# Side-chain changes in a minibinder against a phage gp6-like connector protein

The starting design is a helical minibinder of 68 residues that lays its first and third helices against the C-terminal helix of its target, a phage gp6-like head-tail connector protein from Peptostreptococcaceae.

Target: MDLLSEVKDRLNVTWEYDDSKINSMIEEGKDFIISRVGRTDFEVEISARKILKEYCLYAWNGSIASFEDDFKSDILNLQLKHGLR

Starting design: SDREELESLVSQIRFLNRNPPKDLEGKELAVRLAAQIKEVAKVVGLDPGRQERLVNAIETIARDIMAQ

Folding the sequences together gives this model.
């Protein structure tokens, strides 16, 4: 399943009207994660892909200010993983 | 090898990050583990960016565990 479809599933979005908005949120989420954990392959890194989908949910719900604190442990784990590669 | 030791130690602190100890003995383990990872990482010779990111992450994890 492609990333847009997975994010839409996480958001309970069944319509296509918001696809452009959701794709923009995905790109913002990628930039947020990469800036904190470095180069990330969202196609193969299950944990990074999961974090990205949660970022999109927070953005969708207007909660993005809380995201980094809520996912601090997950971001730290990804930083650890990337430090070893 | 030193690389395998580093990976094992990092795996342990990742577990503590996901399952933070609440007792003092476990919290002290997290601090010692973080210090040990820092020492082994120097020997392994990660690139400076990855080493800085790793060290910052392990120190944050240990600090957060101690603050609980």
């Amino acid at each position: 399943m492609d990333l847009l479809s997975e994010v839409k599933d996480r958001l309970n979005v069944t319509w296509e009207y918001d696809d452009s908005k959701i794709n923009s949120m995905i790109e913002e989420g990628k930039d947020f994660i990469i800036s904190r954990v470095g180069r990330t392959d969202f196609e193969v890194e299950i944990s990074a892909r999961k974090i990205l989908k949660e970022y999109c949910l927070y953005a969708w719900n207007g909660s993005i200010a809380s995201f980094e604190d809520d996912f601090k442990s997950d971001i730290l784990n990804l930083q650890l993983k990337h430090g070893l590669r | 090898s030193d690389r395998e030791e580093l990976e094992s130690l990092v795996s342990q602190i990742r577990f503590l990050n996901r399952n933070p100890p609440k007792d003092l003995e476990g919290k002290e383990l997290a601090v010692r583990l973080a210090a040990q990872i820092k020492e082994v990482a120097k020997v392994v010779g990660l690139d400076p960016g990855r080493q800085e990111r790793l060290v910052n992450a392990i120190e944050t994890i240990a600090r957060d565990i101690m603050a609980q």

The structures and binding effects here are a prediction model's plausible guesses, and none has been measured.

On binder helix 1, Leu6 and Val10 rest on target Leu84, whose backbone takes a hydrogen bond from binder Arg3. Further along, Arg14 touches target Leu80, Asn17 hydrogen-bonds to target Ser73 and Asn77, and Arg18 forms a salt bridge with target Asp74.

From binder helix 3, Leu54, Ala57, Thr60 and Ile61 together cover target Leu76 and Leu80. Around them, Arg50 meets target Gly83 and Arg85, Arg53 leans on target Val37, and Asp64 pairs with target Lys72. Each mutant is compared with the working design, which begins as this sequence.

## 1. R3K/I13S/L54G

R3K/I13S/L54G is predicted to bind far worse, and the model cannot place it reliably. Binder Arg3 normally bonds to the backbone of target Leu84, while Leu54 covers target Leu80 and Ile13 grazes it. Glycine removes a hydrophobic side chain and tends to destabilize helices, so L54G is a reasonable suspect, but the three effects cannot be separated.

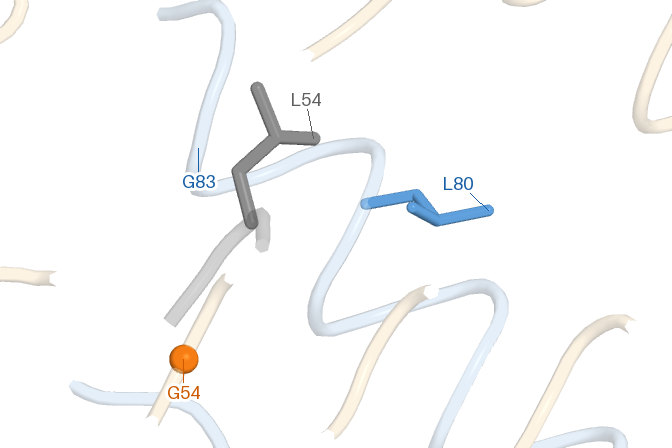
L54G laid onto the earlier design's pose, with the old side chain gray, the new residue orange, and target Leu80 and Gly83 blue. In every panel, a dashed line is a polar contact in that particular model; a bond that most other predictions lack is treated as absent in the text.

## 2. L54M

L54M is predicted to be neutral. Binder Leu54 sits on target Leu80, whereas methionine reaches target Gly83 and Leu84, and binder Glu7 also picks up target Leu84. This looks like an even trade of packing, and the working design keeps leucine.

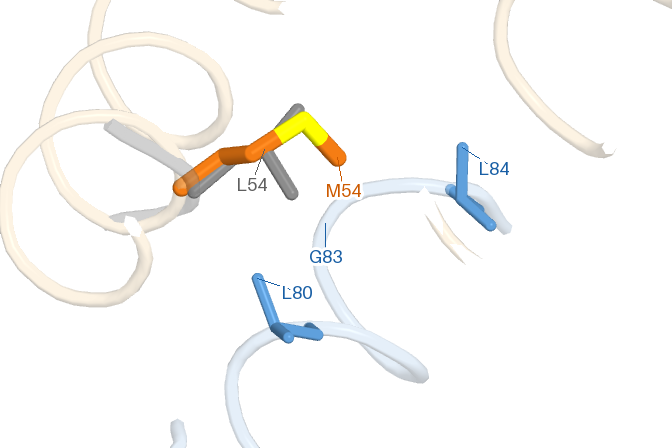
L54M beside target Leu80, Gly83 and Leu84.

## 3. N17Q

With N17Q, the modelled interaction gets weaker. Binder Asn17 hydrogen-bonds to target Asn77 and to both the side chain and backbone of target Ser73. The mutant has no dependable pose, but glutamine's extra methylene probably carries the amide out of position for that network.

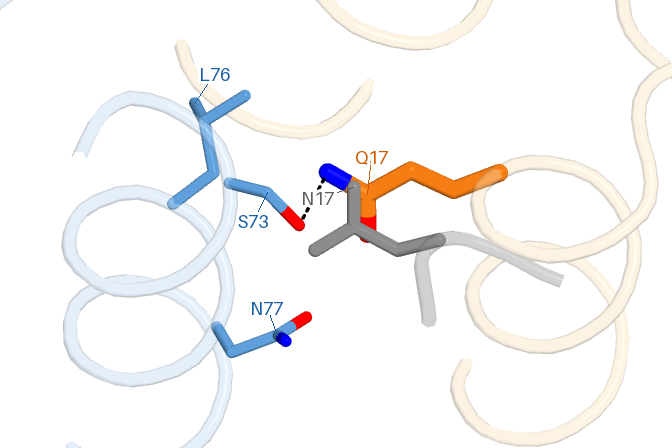
N17Q with target Ser73, Leu76 and Asn77.

## 4. D64W

D64W gives a poorer predicted binder. Tryptophan cannot reproduce the salt bridge from binder Asp64 to target Lys72, and its own contacts are uncertain. Either the lost charge or the bulky ring could be responsible, and this mutant alone does not say which.

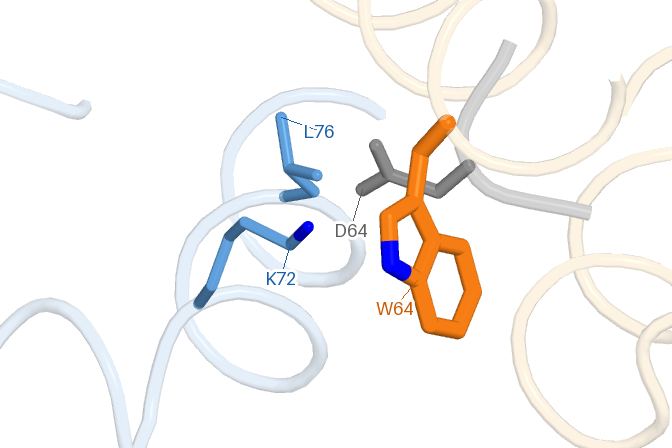
D64W near target Lys72 and Leu76.

## 5. V10A/I58V/I61P

By the model, V10A/I58V/I61P is far less likely to bind. In the working design, Val10 lies against target Leu84, Ile61 spans target Leu76 and Leu80, and Ile58 only brushes the latter. No trustworthy complex emerges for the mutant. Proline may disrupt helix 3 and alanine may leave a gap, although no change is tested alone.

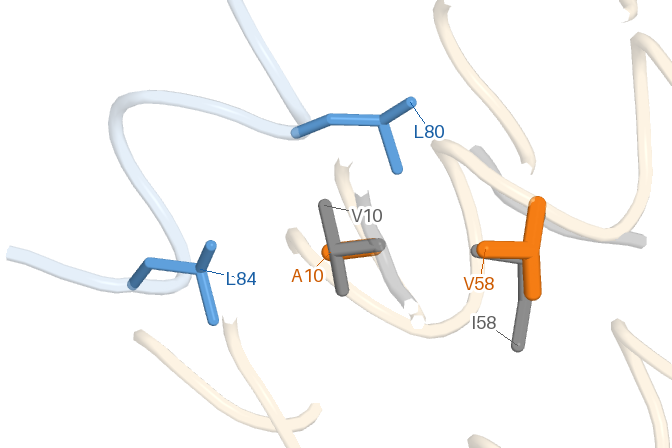
V10A and I58V laid onto the earlier design's pose, with target Leu80 and Leu84.

## 6. N17S

N17S is predicted to be deleterious, and its placement is uncertain. Serine can form hydrogen bonds, but is presumably too short to link target Ser73 and Asn77 as binder Asn17 does. With glutamine also faring worse, the site seems to need asparagine's particular geometry.

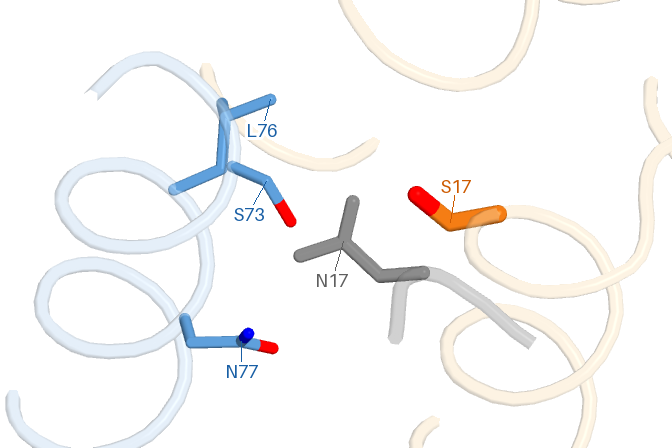
N17S with target Ser73, Leu76 and Asn77.

## 7. I61M

The modelled interaction gets much weaker with I61M. Binder Ile61 fits against target Leu76 and Leu80, while the methionine mutant has no reliable arrangement to inspect. Both residues are hydrophobic and similar in size, which suggests that isoleucine's branched shape matters to the interface or to the binder's own fold.

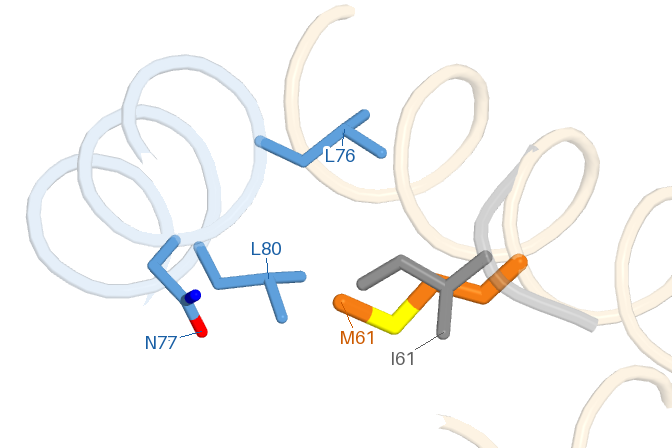
I61M beside target Leu76, Asn77 and Leu80.

## 8. T60S

T60S is predicted to bind worse. Binder Thr60 touches target Leu76, and serine keeps the hydroxyl but lacks the methyl group. Reduced nonpolar cover for that leucine is a plausible cause, though the mutant's pose is too uncertain to confirm it.

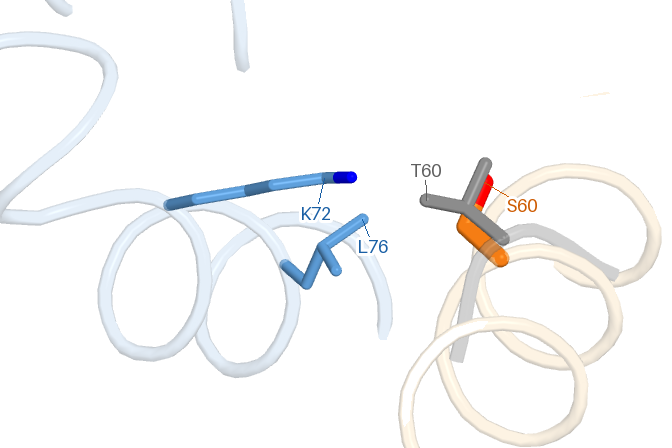
T60S near target Lys72 and Leu76.

## 9. I13Y/R50W/R53H

I13Y/R50W/R53H is a poorer predicted binder, so the starting sequence remains the working design. Binder Arg50 lies along target Gly83 and Arg85 and bonds to the latter's backbone, Arg53 contacts target Val37, and Ile13 skims target Leu80. Rigid rings may fit these places badly, but without a convincing pose or single mutants the cause stays open.

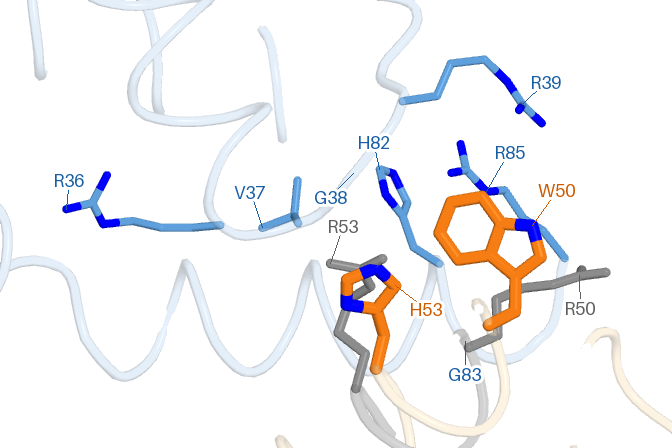
R50W and R53H among target Arg36, Val37, Gly38, Arg39, His82, Gly83 and Arg85.

## 10. R18D

R18D is predicted to bind better and becomes the working design. Binder Arg18 pairs with target Asp74 and rests on target Asn77, whereas aspartate gives up the salt bridge and hydrogen-bonds to that asparagine. Binder Arg14 also shifts from target Leu80 to Asn77.

Charge alone would argue against this change. A short hydrogen-bond acceptor may simply be worth more here than a salt bridge made by a long, flexible side chain.

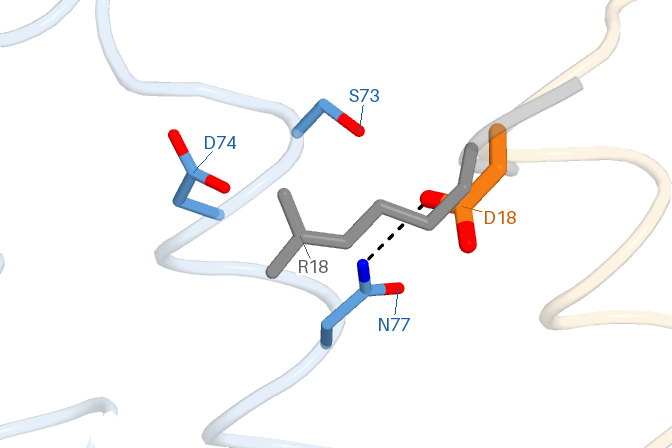
R18D with target Ser73, Asp74 and Asn77.

## 11. R14M/L46I/I58A

With R14M/L46I/I58A, the modelled interaction gets much stronger, and all three changes are carried forward. Where binder Arg14 meets only target Asn77, methionine lies across target Asn77, Leu80 and Lys81. Binder Ile13 also settles onto target Leu80.

Binder loop position 46 has only marginal contact with target Gly83 before and after, as does position 58 with target Leu80. Methionine is the tempting explanation, but a triple change cannot establish that.

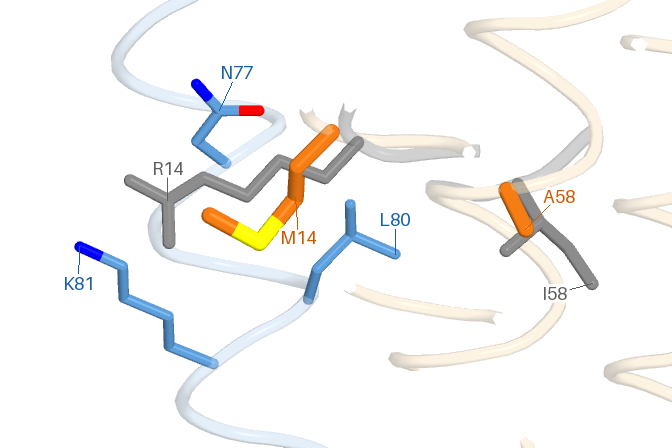
R14M and I58A beside target Asn77, Leu80 and Lys81.

## 12. M14R

The reversal M14R is predicted to be neutral, and Met14 stays. Arginine retains the contact with target Asn77 but loses target Leu80 and Lys81, so methionine's wider footprint apparently adds little. The preceding gain therefore probably owes more to L46I, I58A or both. Their slight target contacts do not explain it, though an adjustment in the binder's own packing might.

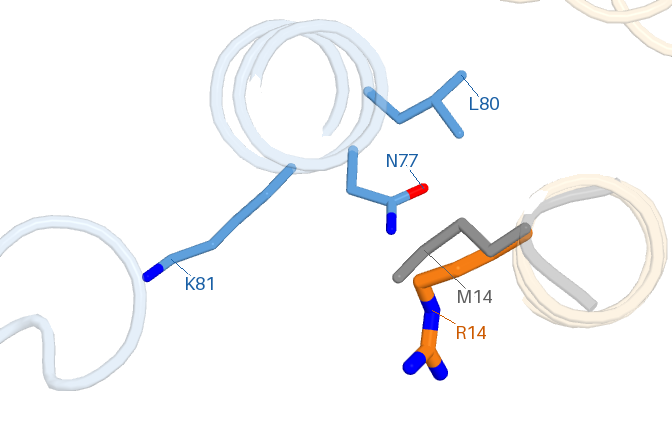
M14R beside target Asn77, Leu80 and Lys81.

## 13. L54M

On this background, L54M is predicted to be beneficial and joins the working design. Binder Leu54 now touches target Leu80 and Gly83, and methionine keeps both while adding target Leu84. In mutant 2 it gave up target Leu80, which may explain the different outcomes.

Neighbouring contacts shift too. Binder Ala57 gains target Leu76, and Ile61 loses target Leu80. Binder Arg50 trades its packing against target Gly83 and Arg85 for a hydrogen bond to the backbone of target His82, while coming near the like charge of target Arg85.

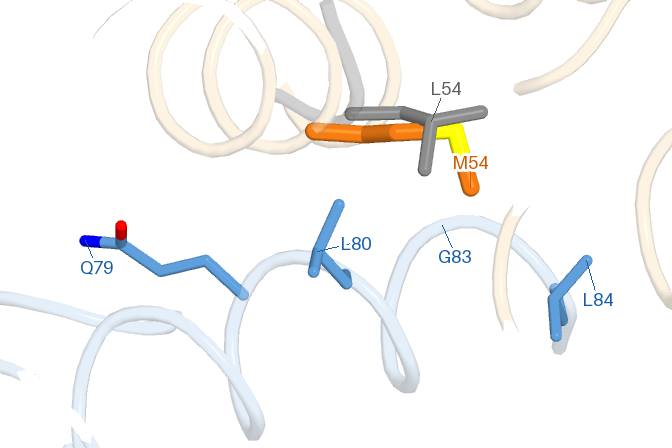
L54M with target Gln79, Leu80, Gly83 and Leu84.

## 14. T60E

T60E leaves predicted binding about the same and is not kept. Glutamate preserves threonine's contact with target Leu76 and adds packing and a salt bridge to target Lys72. Binder Ile61 regains target Leu80, while Arg53 loses target Gln79. Read alongside T60S, this suggests that covering the leucine matters more than adding a charge pair.

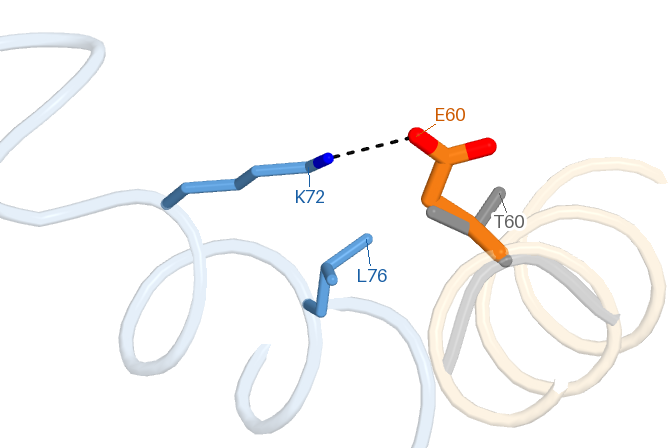
T60E near target Lys72 and Leu76.

## 15. D64A

By the model, D64A is about as likely to bind as the working design, which keeps Asp64. Alanine loses the salt bridge to target Lys72 and makes no lasting contact in its place. The bridge thus seems dispensable, pointing to bulk as the trouble with D64W, although that change was made on an earlier background.

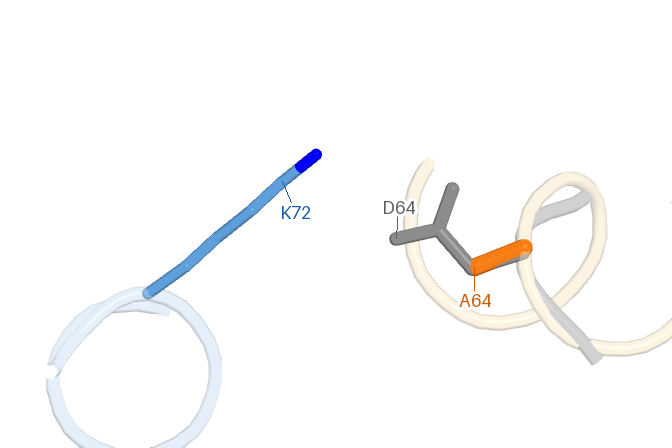
D64A near target Lys72.

## 16. V10Y

V10Y is predicted to be neutral. Binder Val10 contacts target Leu80 and Leu84, and tyrosine adds target Lys81 and a hydrogen bond to target Asn77. However, binder Ile13 loses target Leu80, Met14 loses target Lys81, and Asn17 loses its bond to the backbone of target Ser73. The ring appears to gain at its neighbours' expense, and valine stays.

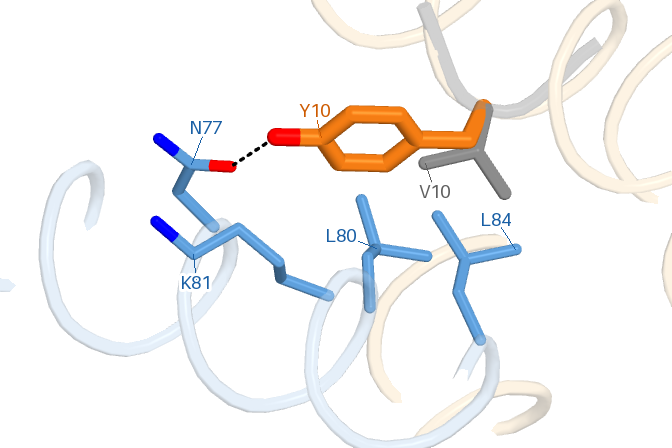
V10Y with target Asn77, Leu80, Lys81 and Leu84.

## 17. E7H

The modelled interaction is essentially unchanged by E7H, so binder Glu7 remains. Glutamate and histidine both lean on target Leu84, suggesting that this contact does not depend on a negative charge.

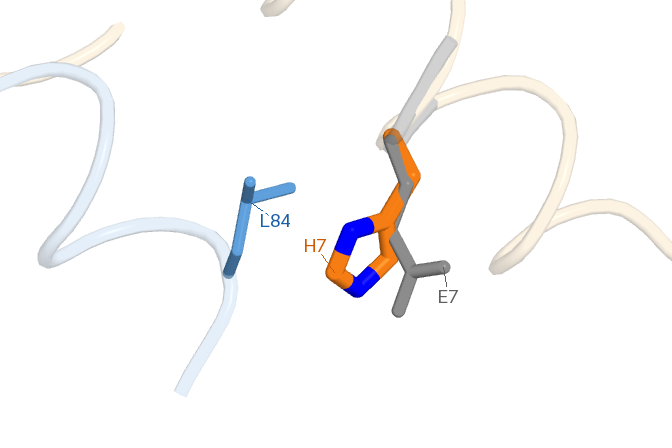
E7H beside target Leu84.

## The final design and what the target wants

The best design of the series is mutant 13, which carries R14M/R18D/L46I/L54M/I58A relative to the start. It is a far better predicted binder than the starting design, with a confidently modelled interface.

Final design: SDREELESLVSQIMFLNDNPPKDLEGKELAVRLAAQIKEVAKVVGIDPGRQERMVNAAETIARDIMAQ

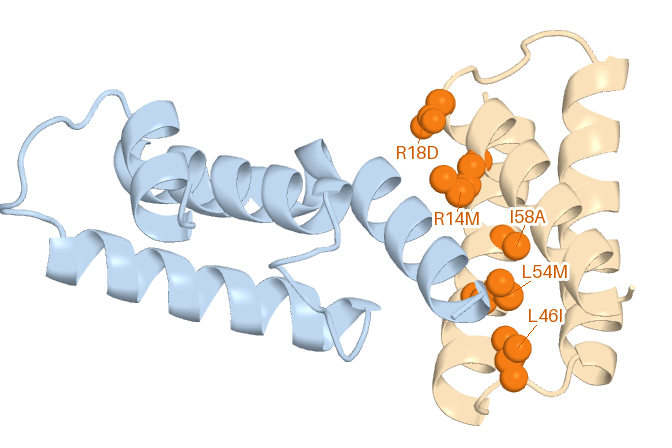
The whole final complex, with the target pale blue, the binder pale orange and side chains that differ from the start as orange spheres.

The predictions favor well-fitted nonpolar cover for target Leu76, Leu80 and Leu84, supplied mainly by binder positions 6, 10, 13, 14, 54, 57, 60 and 61. They prefer branched isoleucine at 61, more side chain than serine offers at 60, and methionine at 54 when it can span target Leu80 to Leu84. Binder Ile46 and Ala58 are best kept together, since their separate contributions are unknown.

At target Ser73 and Asn77, the model favors short hydrogen-bonding partners, namely binder Asn17 and Asp18. Salt bridges to target Lys72 or Asp74 appear to count for little, and binder positions 7, 10 and 14 tolerate histidine, tyrosine and arginine respectively.

The predictions argue against lengthening or shortening binder Asn17, and against serine at 60, methionine at 61 or tryptophan at 64. Glycine or proline within helix 3 and rings at 13, 50 and 53 also look unfavorable, though that evidence comes only from combined changes.